Interviewer: The target is an ester cyclase from the Rhizobium/Agrobacterium group, with this sequence: MSDHKKAIVRKLIEEVQVGGNYAVFDALMHPDFIDHTPTPGFAPDRDSVRAFYRAFHASFSEPVCEIDFQTAEGDLVTTRKVYSVTHTGAFNGIPPTGRRITFDVIDVLKIEGEFITAHWGILNLMKIVAQIS

The starting minibinder has 86 residues: SKKKYSDKQIKEVLKELAKAIKEGKKAGKPDNEIEGGQFQVMVKMVRKYGADFVNAYDQLVALGKEKFKDDPELLRAFLNFMAQFQ

Backbone model:
């Protein structure tokens, strides 16, 4: 049970966040999905998270994600991970620098059946901005 | 050690953050758009003062609490936003 939920989260990371496969995003993310900690400027719904992913992929290329650990409690999967990306497009008005940057994420995804239904996360966007400034 | 900014520099940033909050609330914008406006101010300040400005968190919070103490809605919006960048 917990291995299945962790595998769903790893599939989101590997196929969507790293691989850019938005058909997999559409299959995993429940239509009623809610982000309880939306990125500043983005709404909490599924379509807005999809738009954020697309905007992020437009600004940054060659993503890699190293999962430090995952834990599961009930329907909740917690993941600590480190992303590495290359700044190849404009990000919030900052022109591309070509720099390779890293940032940490801790987030919780709620899994109901085969669907992701909720997200809570911690990402310090200003640490990203500092690395490309 | 972390770079320190003058009170005048921090108060300038706080003025811009307050402006973004007040204009967004006056226009009836939802919280996520108001936080987006505050984020754009912070990006501008990193570009103006350099990458080390991200380390001004403690100064911003301390001076912001005092500056905004008489405006609870402004203070709440400011502190909720700043909590994301500790």
């Amino acid at each position: 049970m917990s291995d299945h939920k962790k595998a769903i989260v790893r599939k989101l990371i590997e196929e969507v966040q790293v691989g850019g496969n938005y058909a997999v995003f559409d299959a995993l993310m429940h239509p009623d999905f809610i982000d309880h900690t939306p990125t500043p400027g983005f709404a909490p719904d599924r379509d807005s998270v999809r738009a954020f992913y697309r905007a992020f992929h437009a600004s940054f290329s060659e993503p890699v994600c190293e999962i430090d650990f995952q834990t599961a409690e009930g329907d909740l999967v917690t993941t600590r991970k480190v992303y590495s990306v290359t700044h190849t497009g404009a990000f919030n008005g900052i022109p591309p620098t070509g720099r390779r940057i890293t940032f940490d994420v801790i987030d919780v995804l709620k899994i109901e059946g085969e669907f992701i239904t909720a997200h809570w996360g911690i990402l310090n966007l200003m640490k990203i901005v500092a690395q490309i400034s | 050690s972390k770079k320190k900014y003058s009170d005048k520099q921090i108060k300038e940033v706080l003025k811009e953050l307050a402006k973004a909050i007040k204009e967004g609330k006056k226009a009836g914008k939802p919280d996520n758009e108001i936080e987006g406006g505050q984020f754009q101010v912070m990006v501008k300040m990193v570009r103006k003062y350099g990458a080390d400005f991200v380390n001004a968190y403690d100064q911003l919070v301390a001076l912001g609490k005092e500056k905004f103490k008489d405006d609870p809605e402004l203070l709440r919006a400011f502190l909720n936003f700043m909590a994301q960048f500790q």

Where does it sit?

Designer: Against a target helix bearing Leu125, Met126, Val129 and Ala130, and the loops around Pro40 and Asn92. All structures and binding changes here are computed predictions, not measurements.

Interviewer: Binder Val54, in helix 3, rests against target Met126 and Ala130. How would you describe the impact of Val54 to Leu?

Designer: Strongly negative, the model predicts. Leucine keeps Met126 but loses Ala130, so its longer shape probably fits poorly.

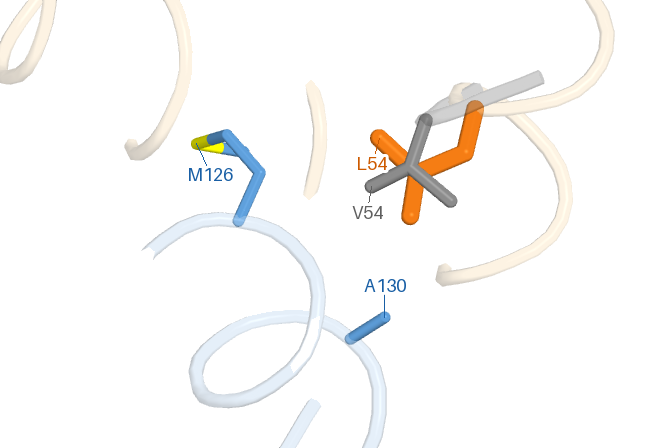
Val54 to Leu beside target Met126 and Ala130, with the old side chain gray, the new orange and target residues blue. In every panel, a dashed line is a polar contact in that particular model; only those that persist from model to model count as bonds in the text.

Interviewer: Nearby, binder Ala51 touches target Ala130. How do you rate Ala51 to Leu?

Designer: Negative for predicted affinity. Leucine finds no stable contact, the binder shifts, and its Val54 loses both target partners. The extra bulk may displace helix 3.

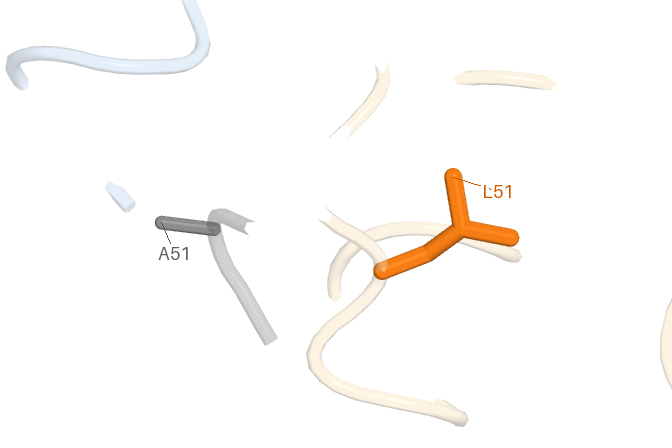
Ala51 to Leu, with the parent overlaid on the new pose.

Interviewer: Binder Gln40, in helix 2, hydrogen-bonds to target Asn92. Would binding suffer with Gln40 to Phe?

Designer: Yes, it is expected to. The ring cannot make that hydrogen bond and gains no lasting contact in exchange, which likely explains the loss.

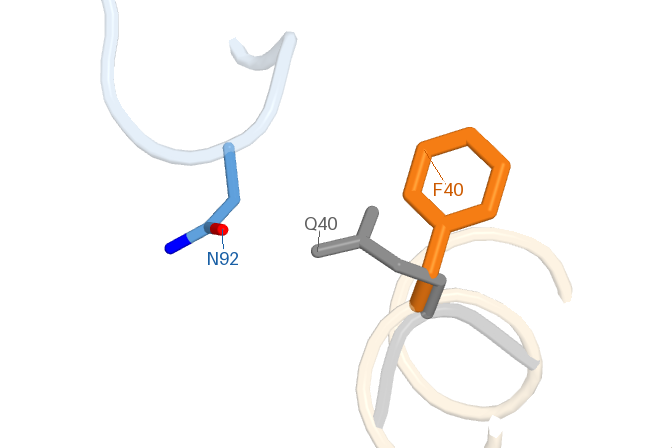
Gln40 to Phe beside target Asn92.

Interviewer: Binder Phe85, in helix 4, lies against target Asn124, Leu125 and Met126. What does Phe85 to Tyr do to binding strength?

Designer: Computed strength is about the same, so the parent stays. Tyrosine loses Asn124 but retains the two hydrophobic partners, which may matter more.

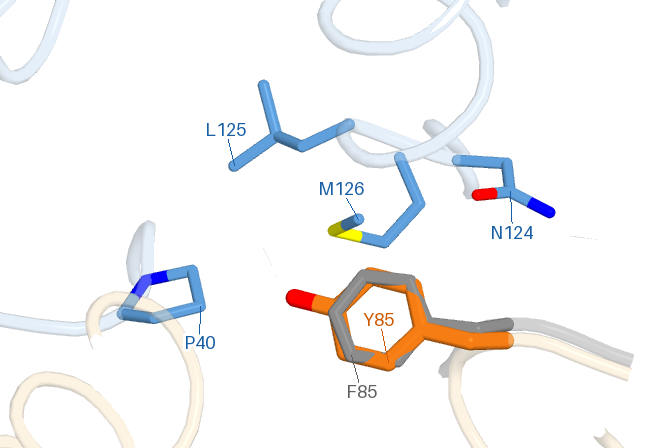
Phe85 to Tyr with target Pro40, Asn124, Leu125 and Met126.

Interviewer: Binder Gly36, in helix 2, grazes target Pro40 and Gly41. What do you anticipate from Gly36 to Gln?

Designer: A decline in modelled binding. Glutamine packs against both and adds a hydrogen bond to target Asn92, so the contacts don't explain the result.

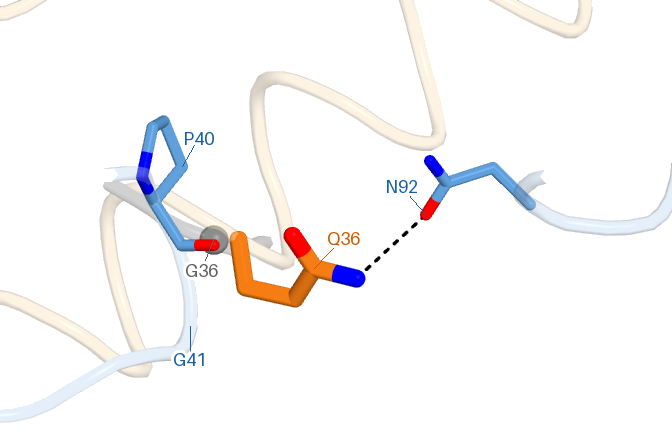
Gly36 to Gln with target Pro40, Gly41 and Asn92.

Interviewer: Binder Gln84, in helix 4, brushes target Pro40, Leu123 and Asn124. Can you summarise Gln84 to Ser?

Designer: Reduced binding is predicted. The shorter serine keeps the first two faint contacts but misses Asn124, which may account for the cost.

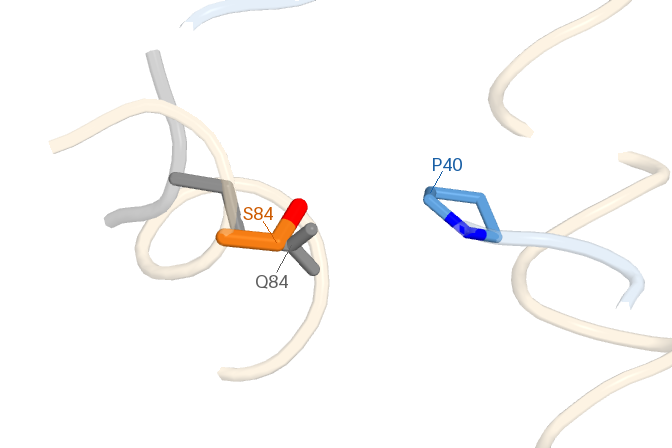
Gln84 to Ser beside target Pro40.

Interviewer: Back to binder Ala51, against target Ala130. What is the impact of Ala51 to Met?

Designer: Very negative, by prediction. The binder can no longer be placed reliably. Even a flexible side chain seems too big for this close approach.

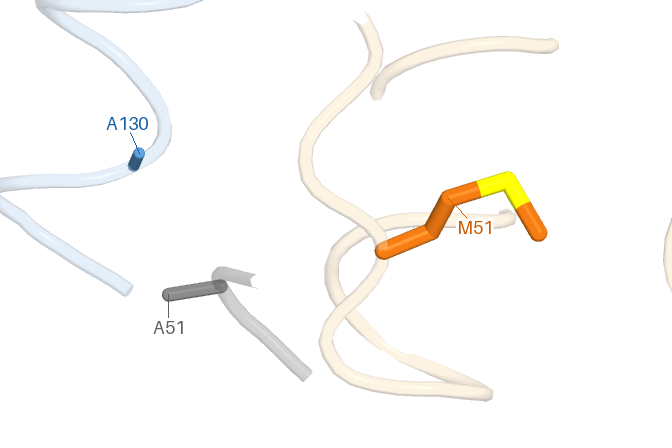
Ala51 to Met, overlaid on the parent's pose, beside target Ala130.

Interviewer: And how do you rate Ala51 to Trp, at that same contact?

Designer: Strongly negative for computed affinity, again without a dependable pose. Leucine, methionine and tryptophan all fall short of alanine, suggesting room for only a small residue.

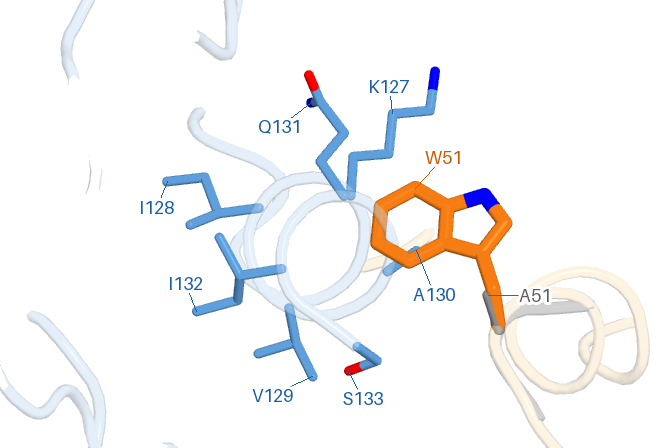
Ala51 to Trp, overlaid on the parent's pose, with target Lys127 through Ser133.

Interviewer: Would binding suffer with Val54 to Ile, where the binder meets target Met126 and Ala130?

Designer: Yes, badly, in the model, and the placement becomes uncertain. Isoleucine keeps valine's branching but, like leucine, adds a carbon, so size is the likely problem.

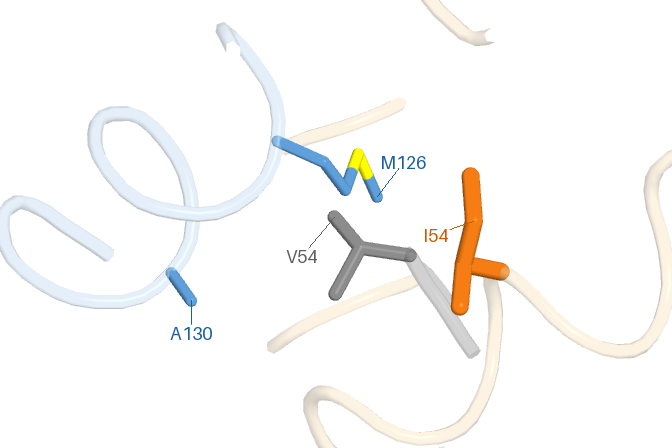
Val54 to Ile beside target Met126 and Ala130.

Interviewer: Binder Phe39, in helix 2, contacts target Pro40, Asn92, Leu125, Met126 and Val129. How does Phe39 to Pro affect binding strength?

Designer: Predicted strength falls sharply, and no trustworthy pose emerges. Proline removes a ring that bridges the target's loops and helix. Lacking a backbone amide hydrogen, it probably disrupts the binder's helix too.

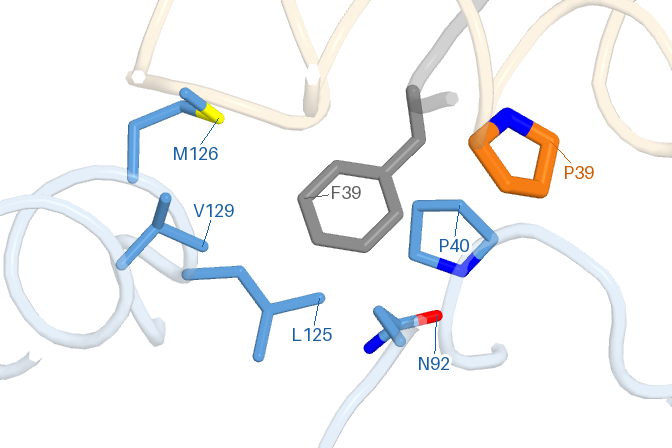
Phe39 to Pro, overlaid on the parent's pose, with target Pro40, Asn92, Leu125, Met126 and Val129.

Interviewer: Binder Val46, further along helix 2, sits on target Met126 and Val129. What do you expect from Val46 to Leu?

Designer: A steep predicted decline, with the binder's position in doubt. Leucine is also hydrophobic, but its extra reach may crowd the target helix.

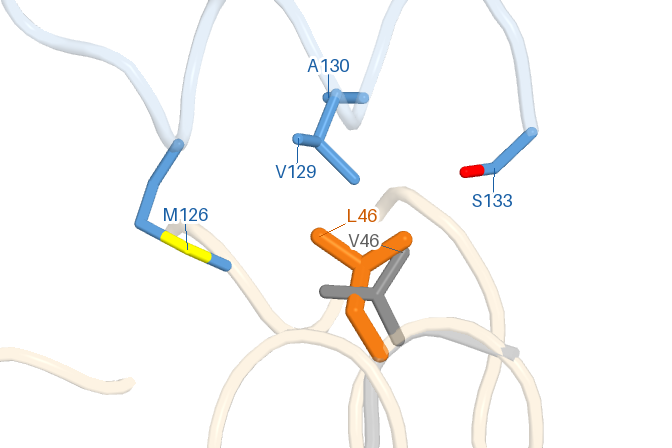
Val46 to Leu with target Met126, Val129, Ala130 and Ser133.

Interviewer: One turn earlier, binder Met42 leans on target Met126. What is the consequence of Met42 to Ile?

Designer: Greatly reduced binding in the model, which cannot settle on a pose. Methionine's flexible chain may fit around its partner in a way that branched isoleucine cannot.

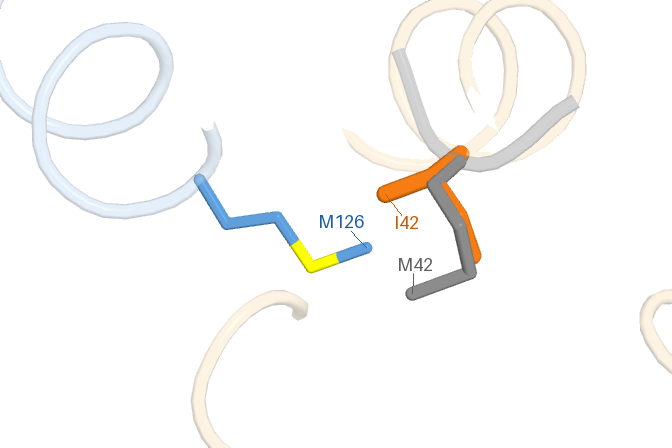
Met42 to Ile beside target Met126.

Interviewer: Binder Glu35, in helix 2, only skims target Pro40. How would you describe Glu35 to Asn?

Designer: Positive for predicted binding, and this design becomes the parent. Asparagine now packs against Pro40. A shorter, uncharged side chain plausibly suits that nonpolar ring better.

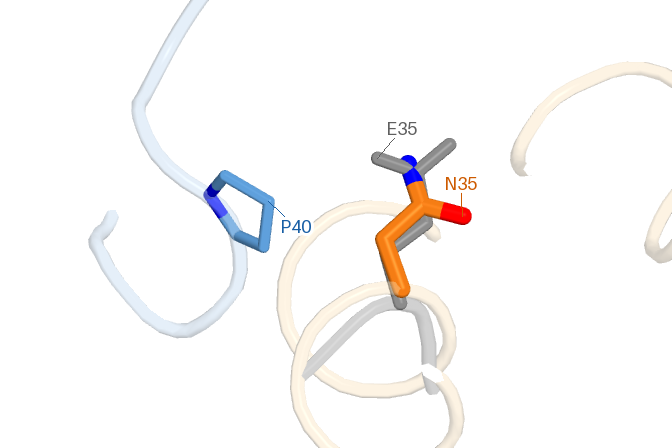
Glu35 to Asn beside target Pro40.

Interviewer: In this parent, Val46 still touches target Met126 and Val129. How do you rate Val46 to Met?

Designer: Negative for expected affinity. Methionine keeps both and adds target Ala130, so lost contact isn't the cause. Compact valine may simply fit best, with flexible methionine easier to accommodate than leucine.

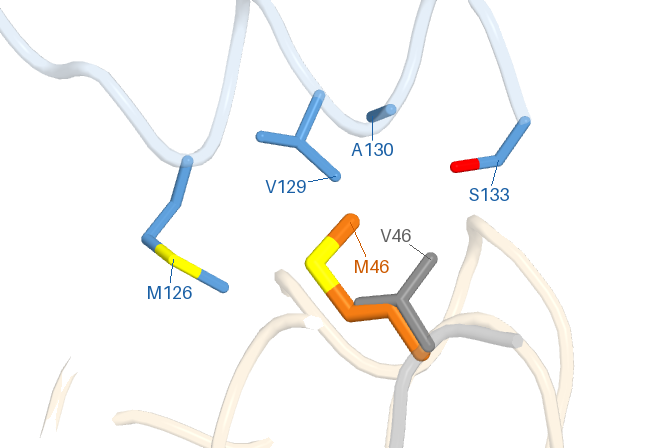
Val46 to Met with target Met126, Val129, Ala130 and Ser133.

Interviewer: Binder Asn35 rests on target Pro40. Would binding suffer with Asn35 to Tyr?

Designer: Yes, a large loss is predicted. Tyrosine still meets Pro40, but binder Phe39 loses that contact, and binder Asn32 stops packing against target Phe42. The big ring seems to disturb its neighbours.

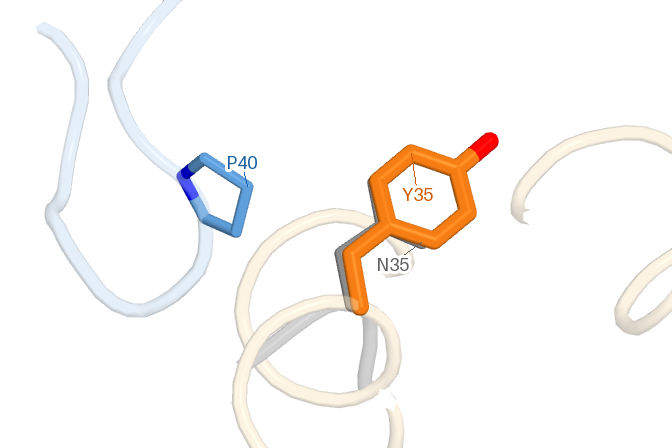
Asn35 to Tyr beside target Pro40.

Interviewer: Binder Asn32, in helix 2, makes a backbone-to-backbone hydrogen bond with target Gly41. It also lies against target Phe42 and hydrogen-bonds to its backbone. What does Asn32 to Gly do?

Designer: Computed binding strength drops steeply, leaving no reliable pose. Glycine offers the loop no side chain and may also loosen the binder's helix.

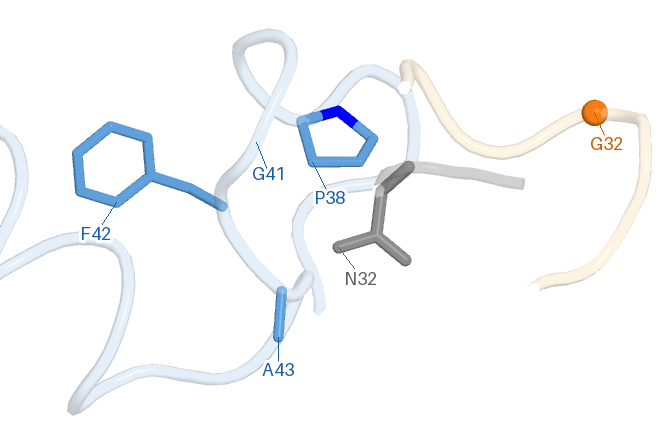
Asn32 to Gly, overlaid on the parent's pose, with target Pro38, Gly41, Phe42 and Ala43.

Interviewer: At that same contact with target Gly41 and Phe42, what do you anticipate from Asn32 to Tyr?

Designer: A predicted improvement, so it joins Asn35 in the parent. Tyrosine keeps the Gly41 backbone bond and spreads across target Pro38, Gly41, Phe42, Ala43 and Pro44. Aromatic rings pack well against prolines, which apparently outweighs losing the Phe42 hydrogen bond and binder Val43's contact with target Val129.

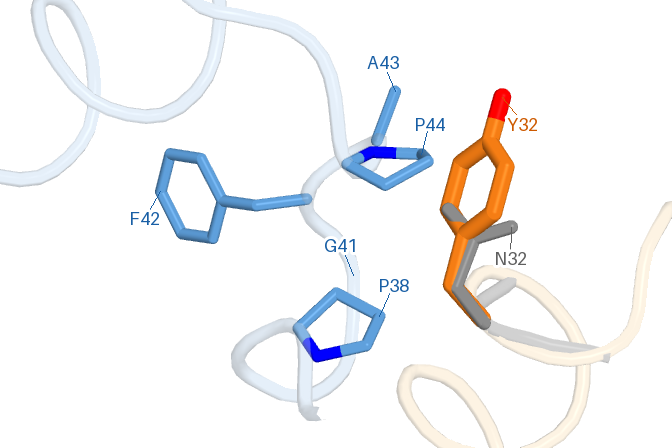
Asn32 to Tyr with target Pro38, Gly41, Phe42, Ala43 and Pro44.

Interviewer: How would you summarise Asn35 to Ala, where the binder touches target Pro40?

Designer: Essentially unaltered binding in the model, so Asn35 stays. Alanine also packs against Pro40, suggesting that being small and uncharged matters more than having an amide.

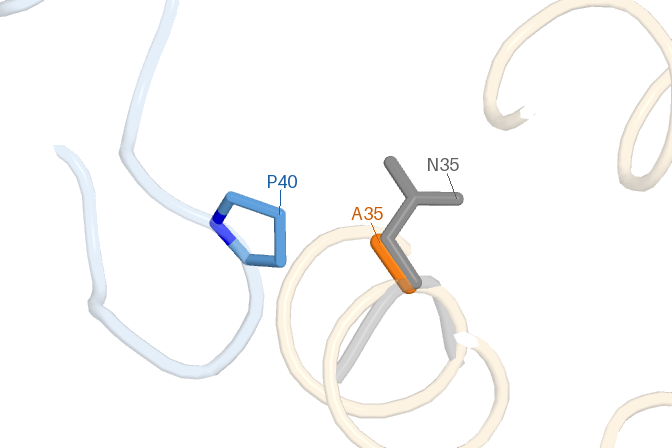
Asn35 to Ala beside target Pro40.

Interviewer: Binder Val43, in helix 2, contacts target Ile94. What is the impact of Val43 to Phe?

Designer: Strongly negative, by prediction. The ring keeps Ile94 and reaches target Asn92 and Val129, while binder Phe85 gains a backbone hydrogen bond to target Asn124. Those gains leave the loss unexplained, though crowding is possible.

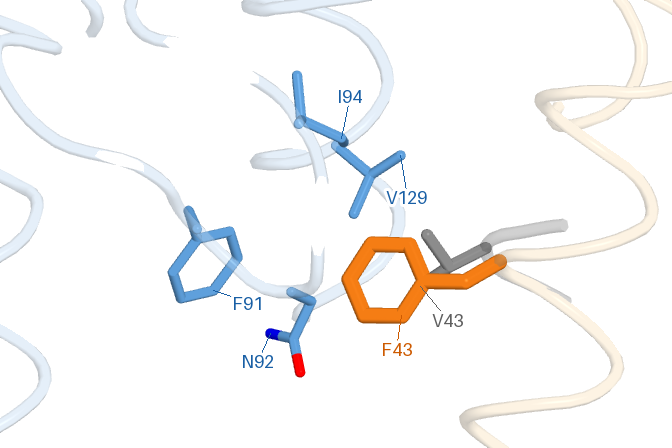
Val43 to Phe with target Phe91, Asn92, Ile94 and Val129.

Interviewer: Which design is best overall?

Designer: The one carrying the mutations Glu35 to Asn and Asn32 to Tyr, predicted to bind far better than the start: SKKKYSDKQIKEVLKELAKAIKEGKKAGKPDYEINGGQFQVMVKMVRKYGADFVNAYDQLVALGKEKFKDDPELLRAFLNFMAQFQ

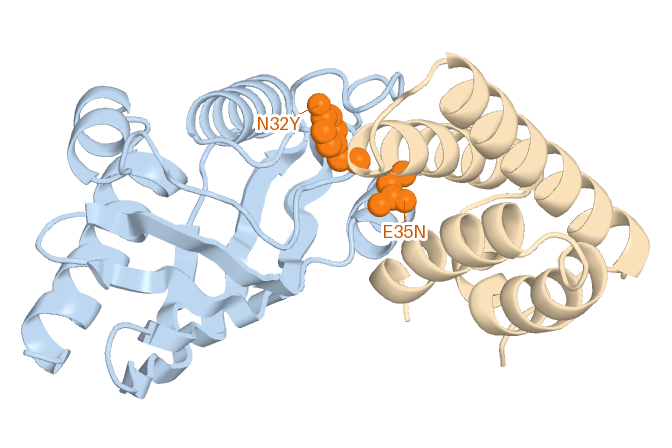
The final complex, with the target pale blue, the binder pale orange and the changed side chains as orange spheres.

Interviewer: So what does this target want from a binder?

Designer: The predictions favor a closely fitted hydrophobic face against the target helix, built from binder Phe39, Met42, Val46, Ala51, Val54 and Phe85, with tyrosine tolerated at 85. At the target's Asn92 loop, they favor keeping binder Gln40 for its hydrogen bond and Val43 against target Ile94. Binder Arg47 hydrogen-bonds to the backbone of target Gly93, though no mutation tests it.

Along the target's Pro40 loop, they favor a broad tyrosine ring at binder position 32 and a small, neutral residue at 35. They also prefer the binder's Gly36 to glutamine and its Gln84 to serine.

They disfavor proline at binder position 39, glycine at 32, isoleucine at 42, tyrosine at 35 and extra bulk at 43, 46, 51 or 54, even when that bulk touches more of the target.